Target, a bacterial toxin: MKPFAWRPEKNAQLLAERRLCFEAVVVAIEAGDLLDVLEHPNPQRYPGQRILVVRLHGYIHLVPMIETEEHLFLKTIIPSRKANRVYNPSTPPGPES

Starting binder, a nanobody: QVQLQESGGGLVQAGESLRLSCAASGGTSSIAIMGWFRQAPGKEREFVASIVWFLGITYAMDFVKGRFTISRDNSKNTLYLQMNSLKPEDTAVYYCAAARRVFGYLLPERYDYWGQGTQVTVSS

The two are predicted to dock like this:
Amino acid sequence: MKPFAWRPEKNAQLLAERRLCFEAVVVAIEAGDLLDVLEHPNPQRYPGQRILVVRLHGYIHLVPMIETEEHLFLKTIIPSRKANRVYNPSTPPGPES
Amino acid sequence: QVQLQESGGGLVQAGESLRLSCAASGGTSSIAIMGWFRQAPGKEREFVASIVWFLGITYAMDFVKGRFTISRDNSKNTLYLQMNSLKPEDTAVYYCAAARRVFGYLLPERYDYWGQGTQVTVSS
């Protein structure tokens, strides 16, 4: 798997303004709180862009991501009321292990 | 349309290993997850293991953990299942499957594309 990356300035902004950070996204993914991976609604304009559906602090967030040659680049973290209604209280998809 | 073709099945003795391959072709850019299911005679198709295509995160059932390893080769659009320490109860037709969504990955009805299956027979 390519390593995750992000813009440090964006991460600092998310932490200061919304108490969110990309490290928490990575931890949540590793903990089984990745619920879905969506295509970008406009794949012709944004080829290769995906949206990660992640549970953070009990709430569903959308995390736009693009695969570059060297990284899985996380662009931002967006709490989503609509996605929260669809995916929460869903347990993360996964085998019992 | 995405097309999936399995290979690598066969007859082996208990304790031996097999490696299954699944080649994907067509419009594969929409695939979010690929995985393996199996169906023994008289049973329902059951989830074995899957991999989130871009992230490389794997899921596997407890009955195969430590024995089966799922992997991928993005350059060849190929999914693999390395099956070690095979037991007679692993005898089944193994199917490669792909889906545009990760949610519900345990359920066969959530997968959009299927291969034709490859037989694995493990004799005692």

The site centered on a target strand running from Leu34 to Glu39, where hydrophobic side chains mix with acidic ones. The nanobody's CDR3 loop met this strand and the target's Tyr87, CDR1 reached target Arg50, and CDR2 lay against target Phe4, Ile29 and Arg50. Residues are numbered sequentially along each chain, without an antibody numbering scheme. All structures and binding effects here were computed, and none was tested by experiment.

The first variant was S30G/R101G/V102I. Binder Ser30 had grazed target Glu39 and Arg50. Binder Arg101 had a salt bridge to target Asp36 and a hydrogen bond to target Tyr87, while its neighbor Val102 rested on target Asp36 and Val37. Carrying these replacements, the nanobody was probably a stronger binder than the starting design, and it became the reference, the best design so far on which further variants were built. Ile102 kept a backbone hydrogen bond to target Asp36 and extended its packing to target Leu34 and Leu35. Gly101 gave up the arginine's bonds, while binder Ala32 and Phe54 gained contact with target Val37 and Glu67, respectively. A closer hydrophobic fit may have helped, though this variant could not separate the three replacements.

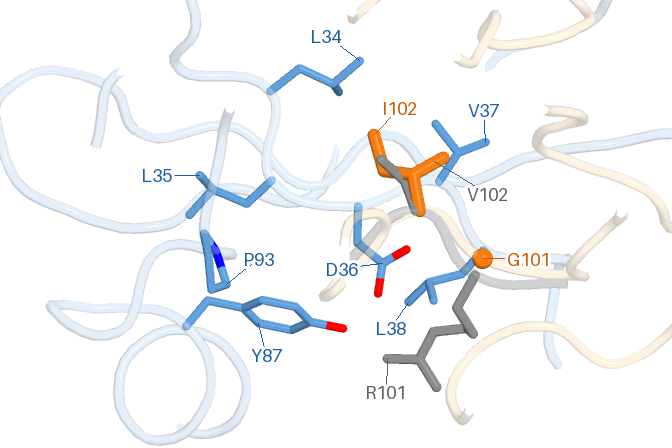
V102I and R101G beside target Leu34 to Leu38, with old side chains in gray, new ones in orange and target residues in blue. Dashes in these pictures mark polar contacts in a single prediction; the text counts only contacts that most of the models share.

I57P replaced a CDR2 isoleucine that brushed target Ile29 and Leu34. With this replacement, modeled binding dropped. The proline packed against target Ile29, and binder Phe54 traded target Glu67 for Val37 and Met65. Proline restricts the backbone, so it may have distorted the loop.

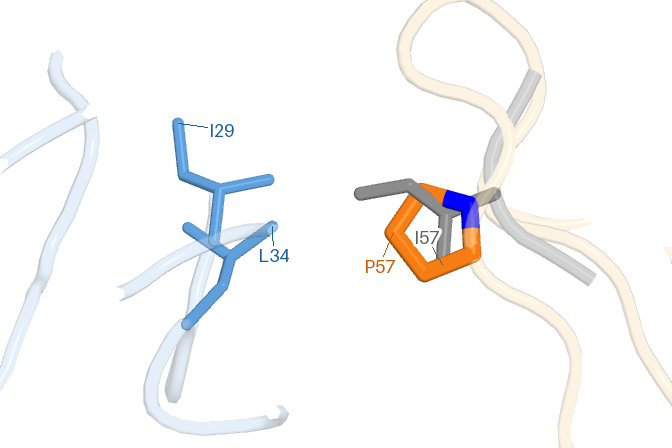
I57P beside target Ile29 and Leu34.

A32V/R100K/F103R changed an alanine resting on target Val37, an arginine salt-bridged to target Glu39, and a phenylalanine lying against target Asp36 and Tyr87. The combination likely made the nanobody a far looser binder than the reference. No reliable bound structure emerged, so contacts could not show which replacement was responsible.

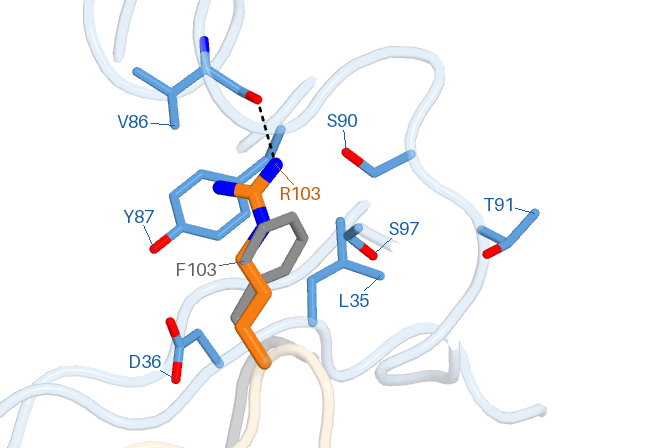
F103R near target Leu35, Asp36 and Tyr87.

F103L/Y105M replaced the same phenylalanine and a CDR3 tyrosine that only skimmed target Pro93. Carrying this pair, the nanobody was probably a much weaker binder than the reference. Leu103 retained the backbone hydrogen bond to target Asp36 and the contact with Tyr87, but no longer packed against Asp36. Met105 lightly touched target Pro95. Losing either aromatic ring could have contributed.

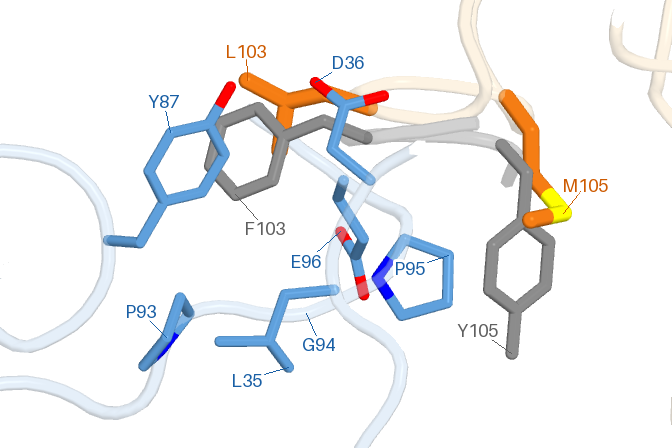
F103L and Y105M near target Asp36, Tyr87 and Pro95.

G30N/F103K/Y105M changed those two aromatic residues again, along with the glycine that grazed target Glu39 and Arg50. Binding fell in the model. Asn30 gained a hydrogen bond to target Glu39, Lys103 made the same contacts as the leucine before it, and Met105 found no lasting partner. The new bond apparently could not offset the other changes.

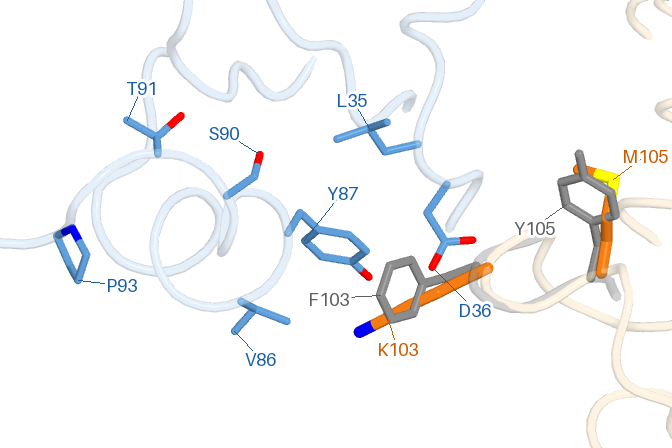
F103K and Y105M near target Asp36, Tyr87 and Pro93.

S29K replaced a CDR1 serine that had a backbone hydrogen bond with target Arg50. It likely made for a looser binder than the reference. That bond disappeared and the lysine scarcely reached target Glu39, while binder Phe54 shifted and Tyr105 settled on target Pro93. A long, positive side chain may sit poorly near the target's arginine.

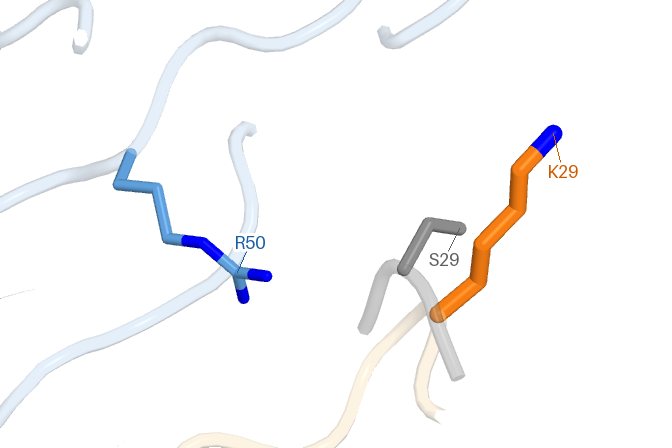
S29K beside target Arg50.

I102K/Y105L changed the isoleucine covering target Leu34 through Val37 and the tyrosine near target Pro93. With both replacements, the nanobody was probably a far weaker binder than the reference, and it could not be placed on the target with confidence. Putting a charge against a largely hydrophobic patch was a plausible cause, although Y105L may have shared the blame.

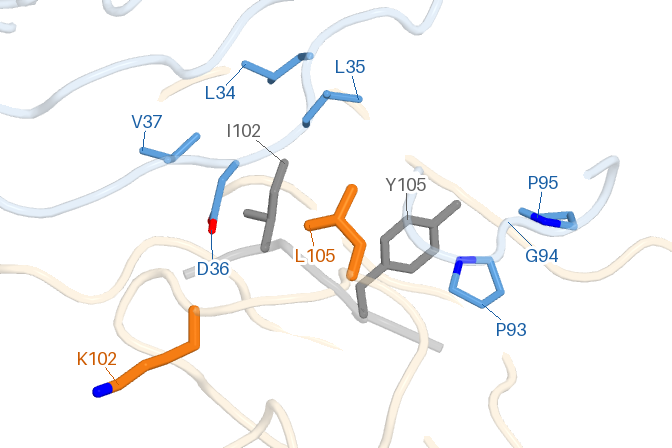
I102K and Y105L laid onto the reference's pose, near target Leu34 to Val37 and Pro93.

I31N/R100K/F103Y replaced an isoleucine that brushed target Arg50, the arginine paired with target Glu39, and the phenylalanine on target Asp36 and Tyr87. Predicted binding declined. Tyr103 preserved the phenylalanine's contacts, but Asn31 had no stable partner, and Lys100 lost the salt bridge and only grazed target Val37. Despite its matching charge, lysine may have lacked arginine's reach and bonding geometry.

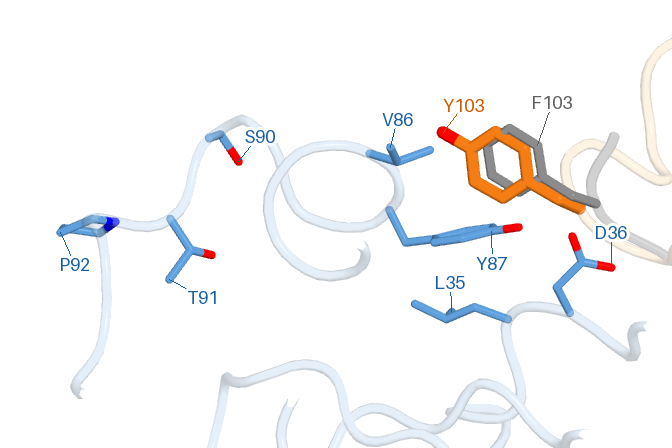
F103Y near target Leu35, Asp36 and Tyr87.

S29Y/I102W/Y105L altered the serine bonded to target Arg50, the isoleucine on the target strand and the tyrosine beside target Pro93. Together they likely made the nanobody a much looser binder than the reference. Its bound position was uncertain. The large new rings may have crowded the interface, but no single replacement could be held responsible.

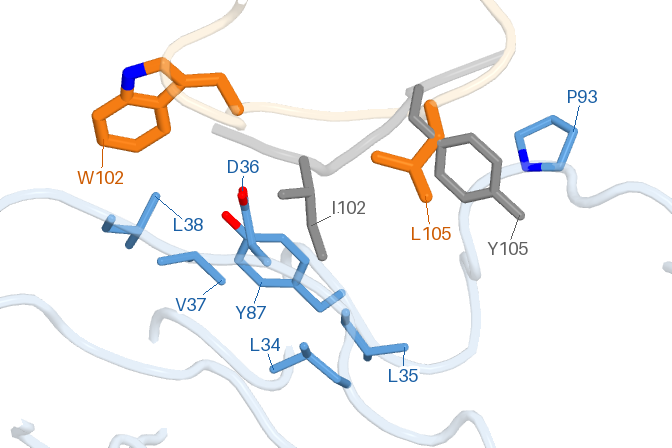
I102W and Y105L laid onto the reference's pose, near target Leu34 to Leu38 and Pro93.

L106H replaced a CDR3 leucine that rested on Pro93 and Gly94 in the target's tail. Carrying it, the nanobody probably bound about as well as the reference, which stayed in place. The histidine made no consistent target contact, and binder Phe54 moved from target Glu67 to Val37 and Met65. The leucine's packing seemed to be worth little.

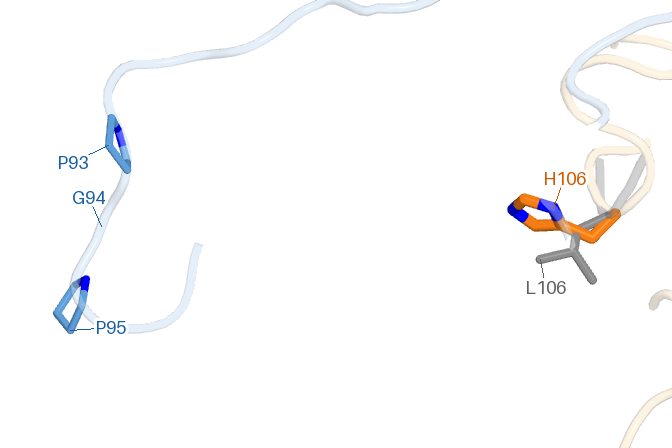
L106H beside target Pro93, Gly94 and Pro95.

G101V added a branched side chain where glycine had lightly touched target Asp36 and Val37. Modeled binding dropped sharply, and no dependable complex emerged. Valine may have needed more room than the loop had, or resisted a backbone shape that glycine adopts easily.

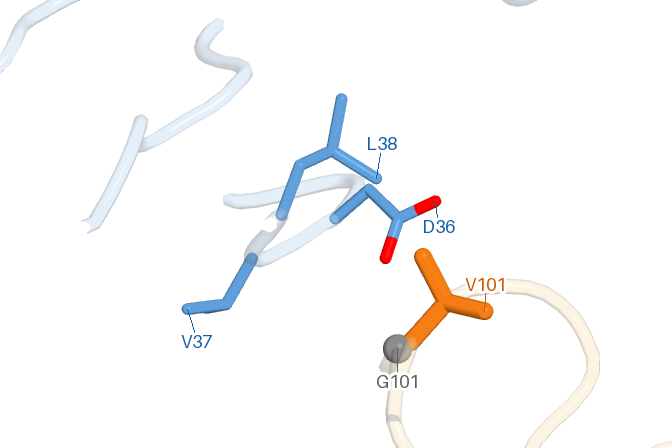
G101V laid onto the reference's pose, beside target Asp36, Val37 and Leu38.

I57W returned to the isoleucine skimming target Ile29 and Leu34. It likely left the nanobody a far looser binder than the reference, with no trustworthy bound arrangement. Tryptophan was perhaps too bulky for this hydrophobic spot. Together with the proline result, that suggested shape mattered here as well as hydrophobicity.

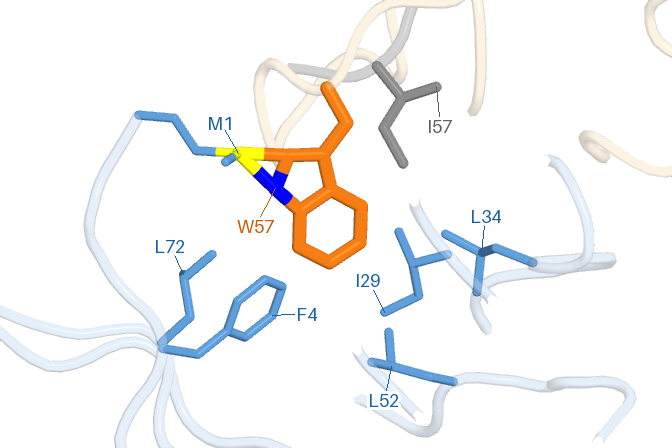
I57W among target Phe4, Ile29, Leu34 and Leu52.

L55I/F103L/L106G changed a leucine on target Phe4, the phenylalanine on target Asp36 and Tyr87, and the leucine on target Pro93 and Gly94. With this set, the nanobody was probably a weaker binder than the reference. Ile55 moved to target Leu52 and Met65, while binder Gly106 and Leu107 formed backbone hydrogen bonds with target Pro95. Leu103 left its partners for target Pro93 and Ser97, and binder Ile102 lost target Leu34. CDR3 seemed to have traded part of its hold on the strand for less useful contacts with the tail.

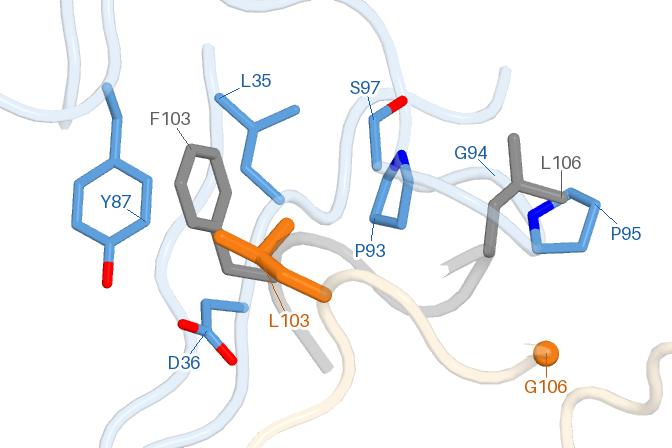
F103L and L106G near target Asp36, Tyr87, Pro93 and Pro95.

G101R restored the original arginine in place of the glycine grazing target Asp36 and Val37. Binding fell steeply in the model. The arginine regained its salt bridge to target Asp36 and hydrogen bond to Tyr87, but binder Ala32 lost target Val37, and binder Phe103 lost its backbone bond to target Asp36. As with valine, a side chain here appeared to disturb the surrounding fit, even when its own contacts looked attractive.

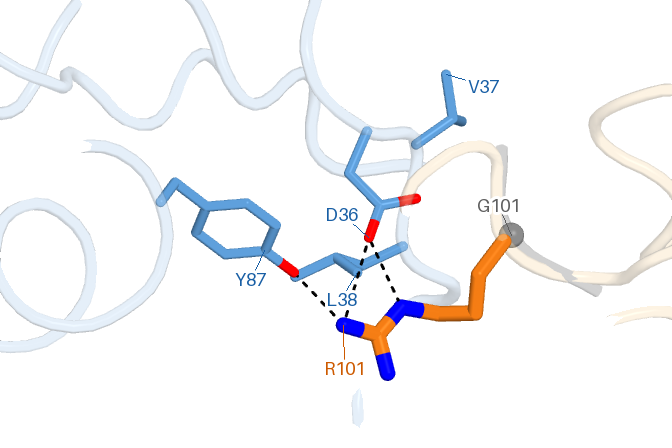
G101R beside target Asp36, Leu38 and Tyr87.

S29F/Y105A/L106P replaced the serine bonded to target Arg50 and the two CDR3 residues beside target Pro93. The trio likely made a much looser binder than the reference. Without a credible bound structure, the cause remained unclear.

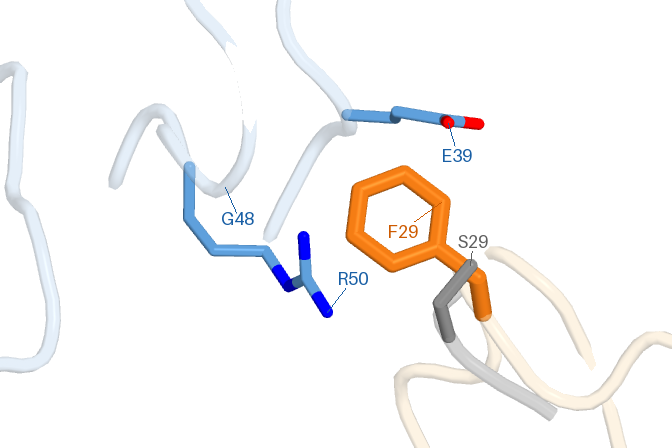
S29F near target Glu39, Gly48 and Arg50.

I102D changed only the isoleucine spanning target Leu34 through Val37. Carrying the aspartate, the nanobody was probably a far weaker binder than the reference, and its placement was unresolved. The replacement removed hydrophobic surface and put a negative charge near target Asp36. Since the lysine and tryptophan variants also fared badly, this position seemed to prefer a medium-sized nonpolar side chain.

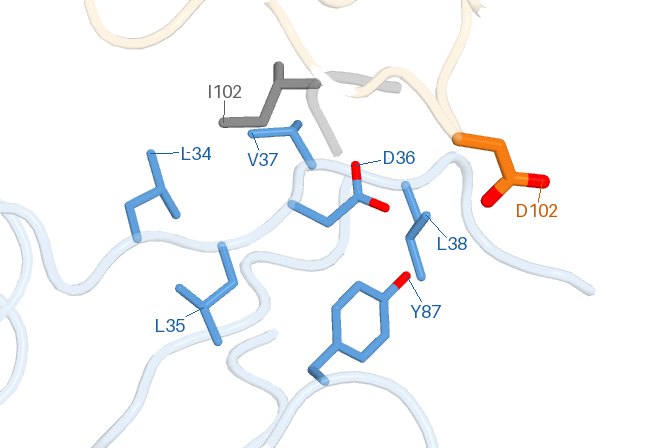
I102D laid onto the reference's pose, beside target Leu34 to Leu38.

L106G, on its own, removed the side chain resting on target Pro93 and Gly94. Predicted binding rose, and this variant became the reference. The glycine had no persistent target contact, so contacts did not explain the gain. Histidine had shed the same packing without benefit, which suggested that glycine's small size or flexibility mattered.

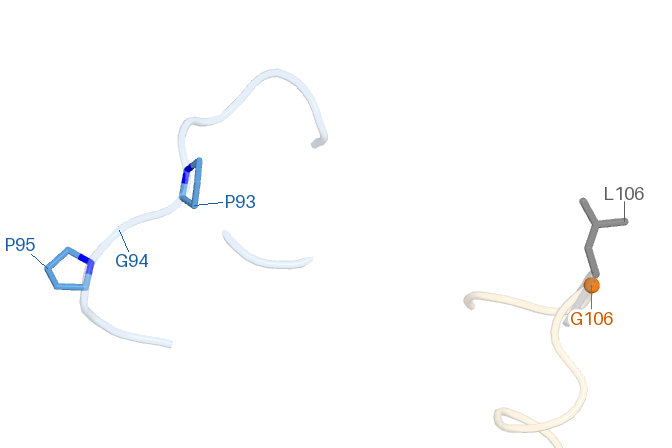
L106G beside target Pro93, Gly94 and Pro95.

W53E/F103M replaced a CDR2 tryptophan with no regular target partner and the phenylalanine on target Asp36 and Tyr87. The pair likely made the nanobody a tighter binder than the reference, and both replacements were kept. Met103 held the backbone bond to target Asp36 and the packing on Tyr87. Binder Tyr105 gained contact with target Gly94 and a backbone hydrogen bond with Pro95, while binder Leu55 lost target Met1. Engaging the tail while still holding the strand may have helped, but neither replacement was tested alone.

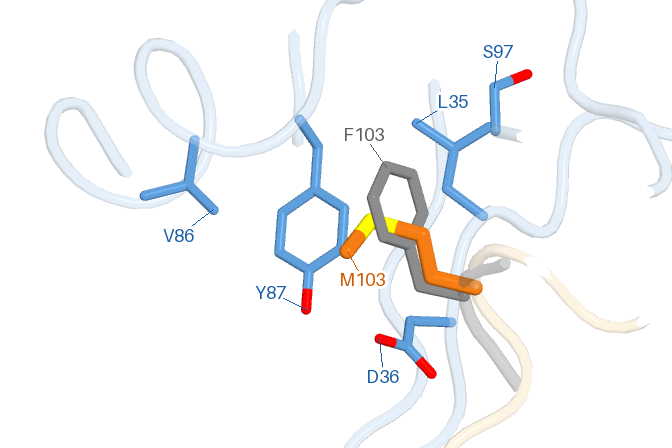
F103M near target Leu35, Asp36 and Tyr87.

The best design overall carried S30G/W53E/R101G/V102I/F103M/L106G. It was predicted to bind far better than the starting nanobody, with moderate confidence in the modeled interface.

Final sequence: QVQLQESGGGLVQAGESLRLSCAASGGTSGIAIMGWFRQAPGKEREFVASIVEFLGITYAMDFVKGRFTISRDNSKNTLYLQMNSLKPEDTAVYYCAAARGIMGYGLPERYDYWGQGTQVTVSS

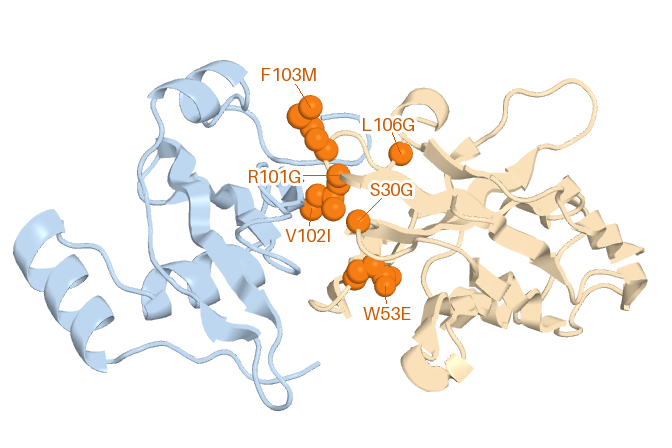
The whole final complex, with the target in pale blue, the binder in pale orange and side chains that differ from the start as orange spheres.

The predictions favored a binder whose CDR3 fitted closely along the target strand. That meant glycine at binder position 101, a medium-sized hydrophobic residue such as isoleucine at 102, and backbone hydrogen bonds from 102 and 103 to target Asp36. Phenylalanine or methionine at 103 covered target Tyr87, and arginine at 100 paired with target Glu39. Glycine was preferred at 106, where it joined binder Tyr105 in bonding to the backbone of target Pro95 in the final model.

Around that core, the favored design kept small CDR1 residues, with Ser29 and Gly30 by target Arg50 and Ala32 on target Val37. In CDR2, Phe54 lay against target Arg50 and Glu67, while Leu55 and Ile57 covered the target's hydrophobic Phe4, Met65 and Ile29. The predictions argued against valine or arginine at binder position 101, charge at 102, lysine at 29, and proline or tryptophan at 57. Large rings at 29 and 102 also looked risky, though they appeared only alongside other replacements.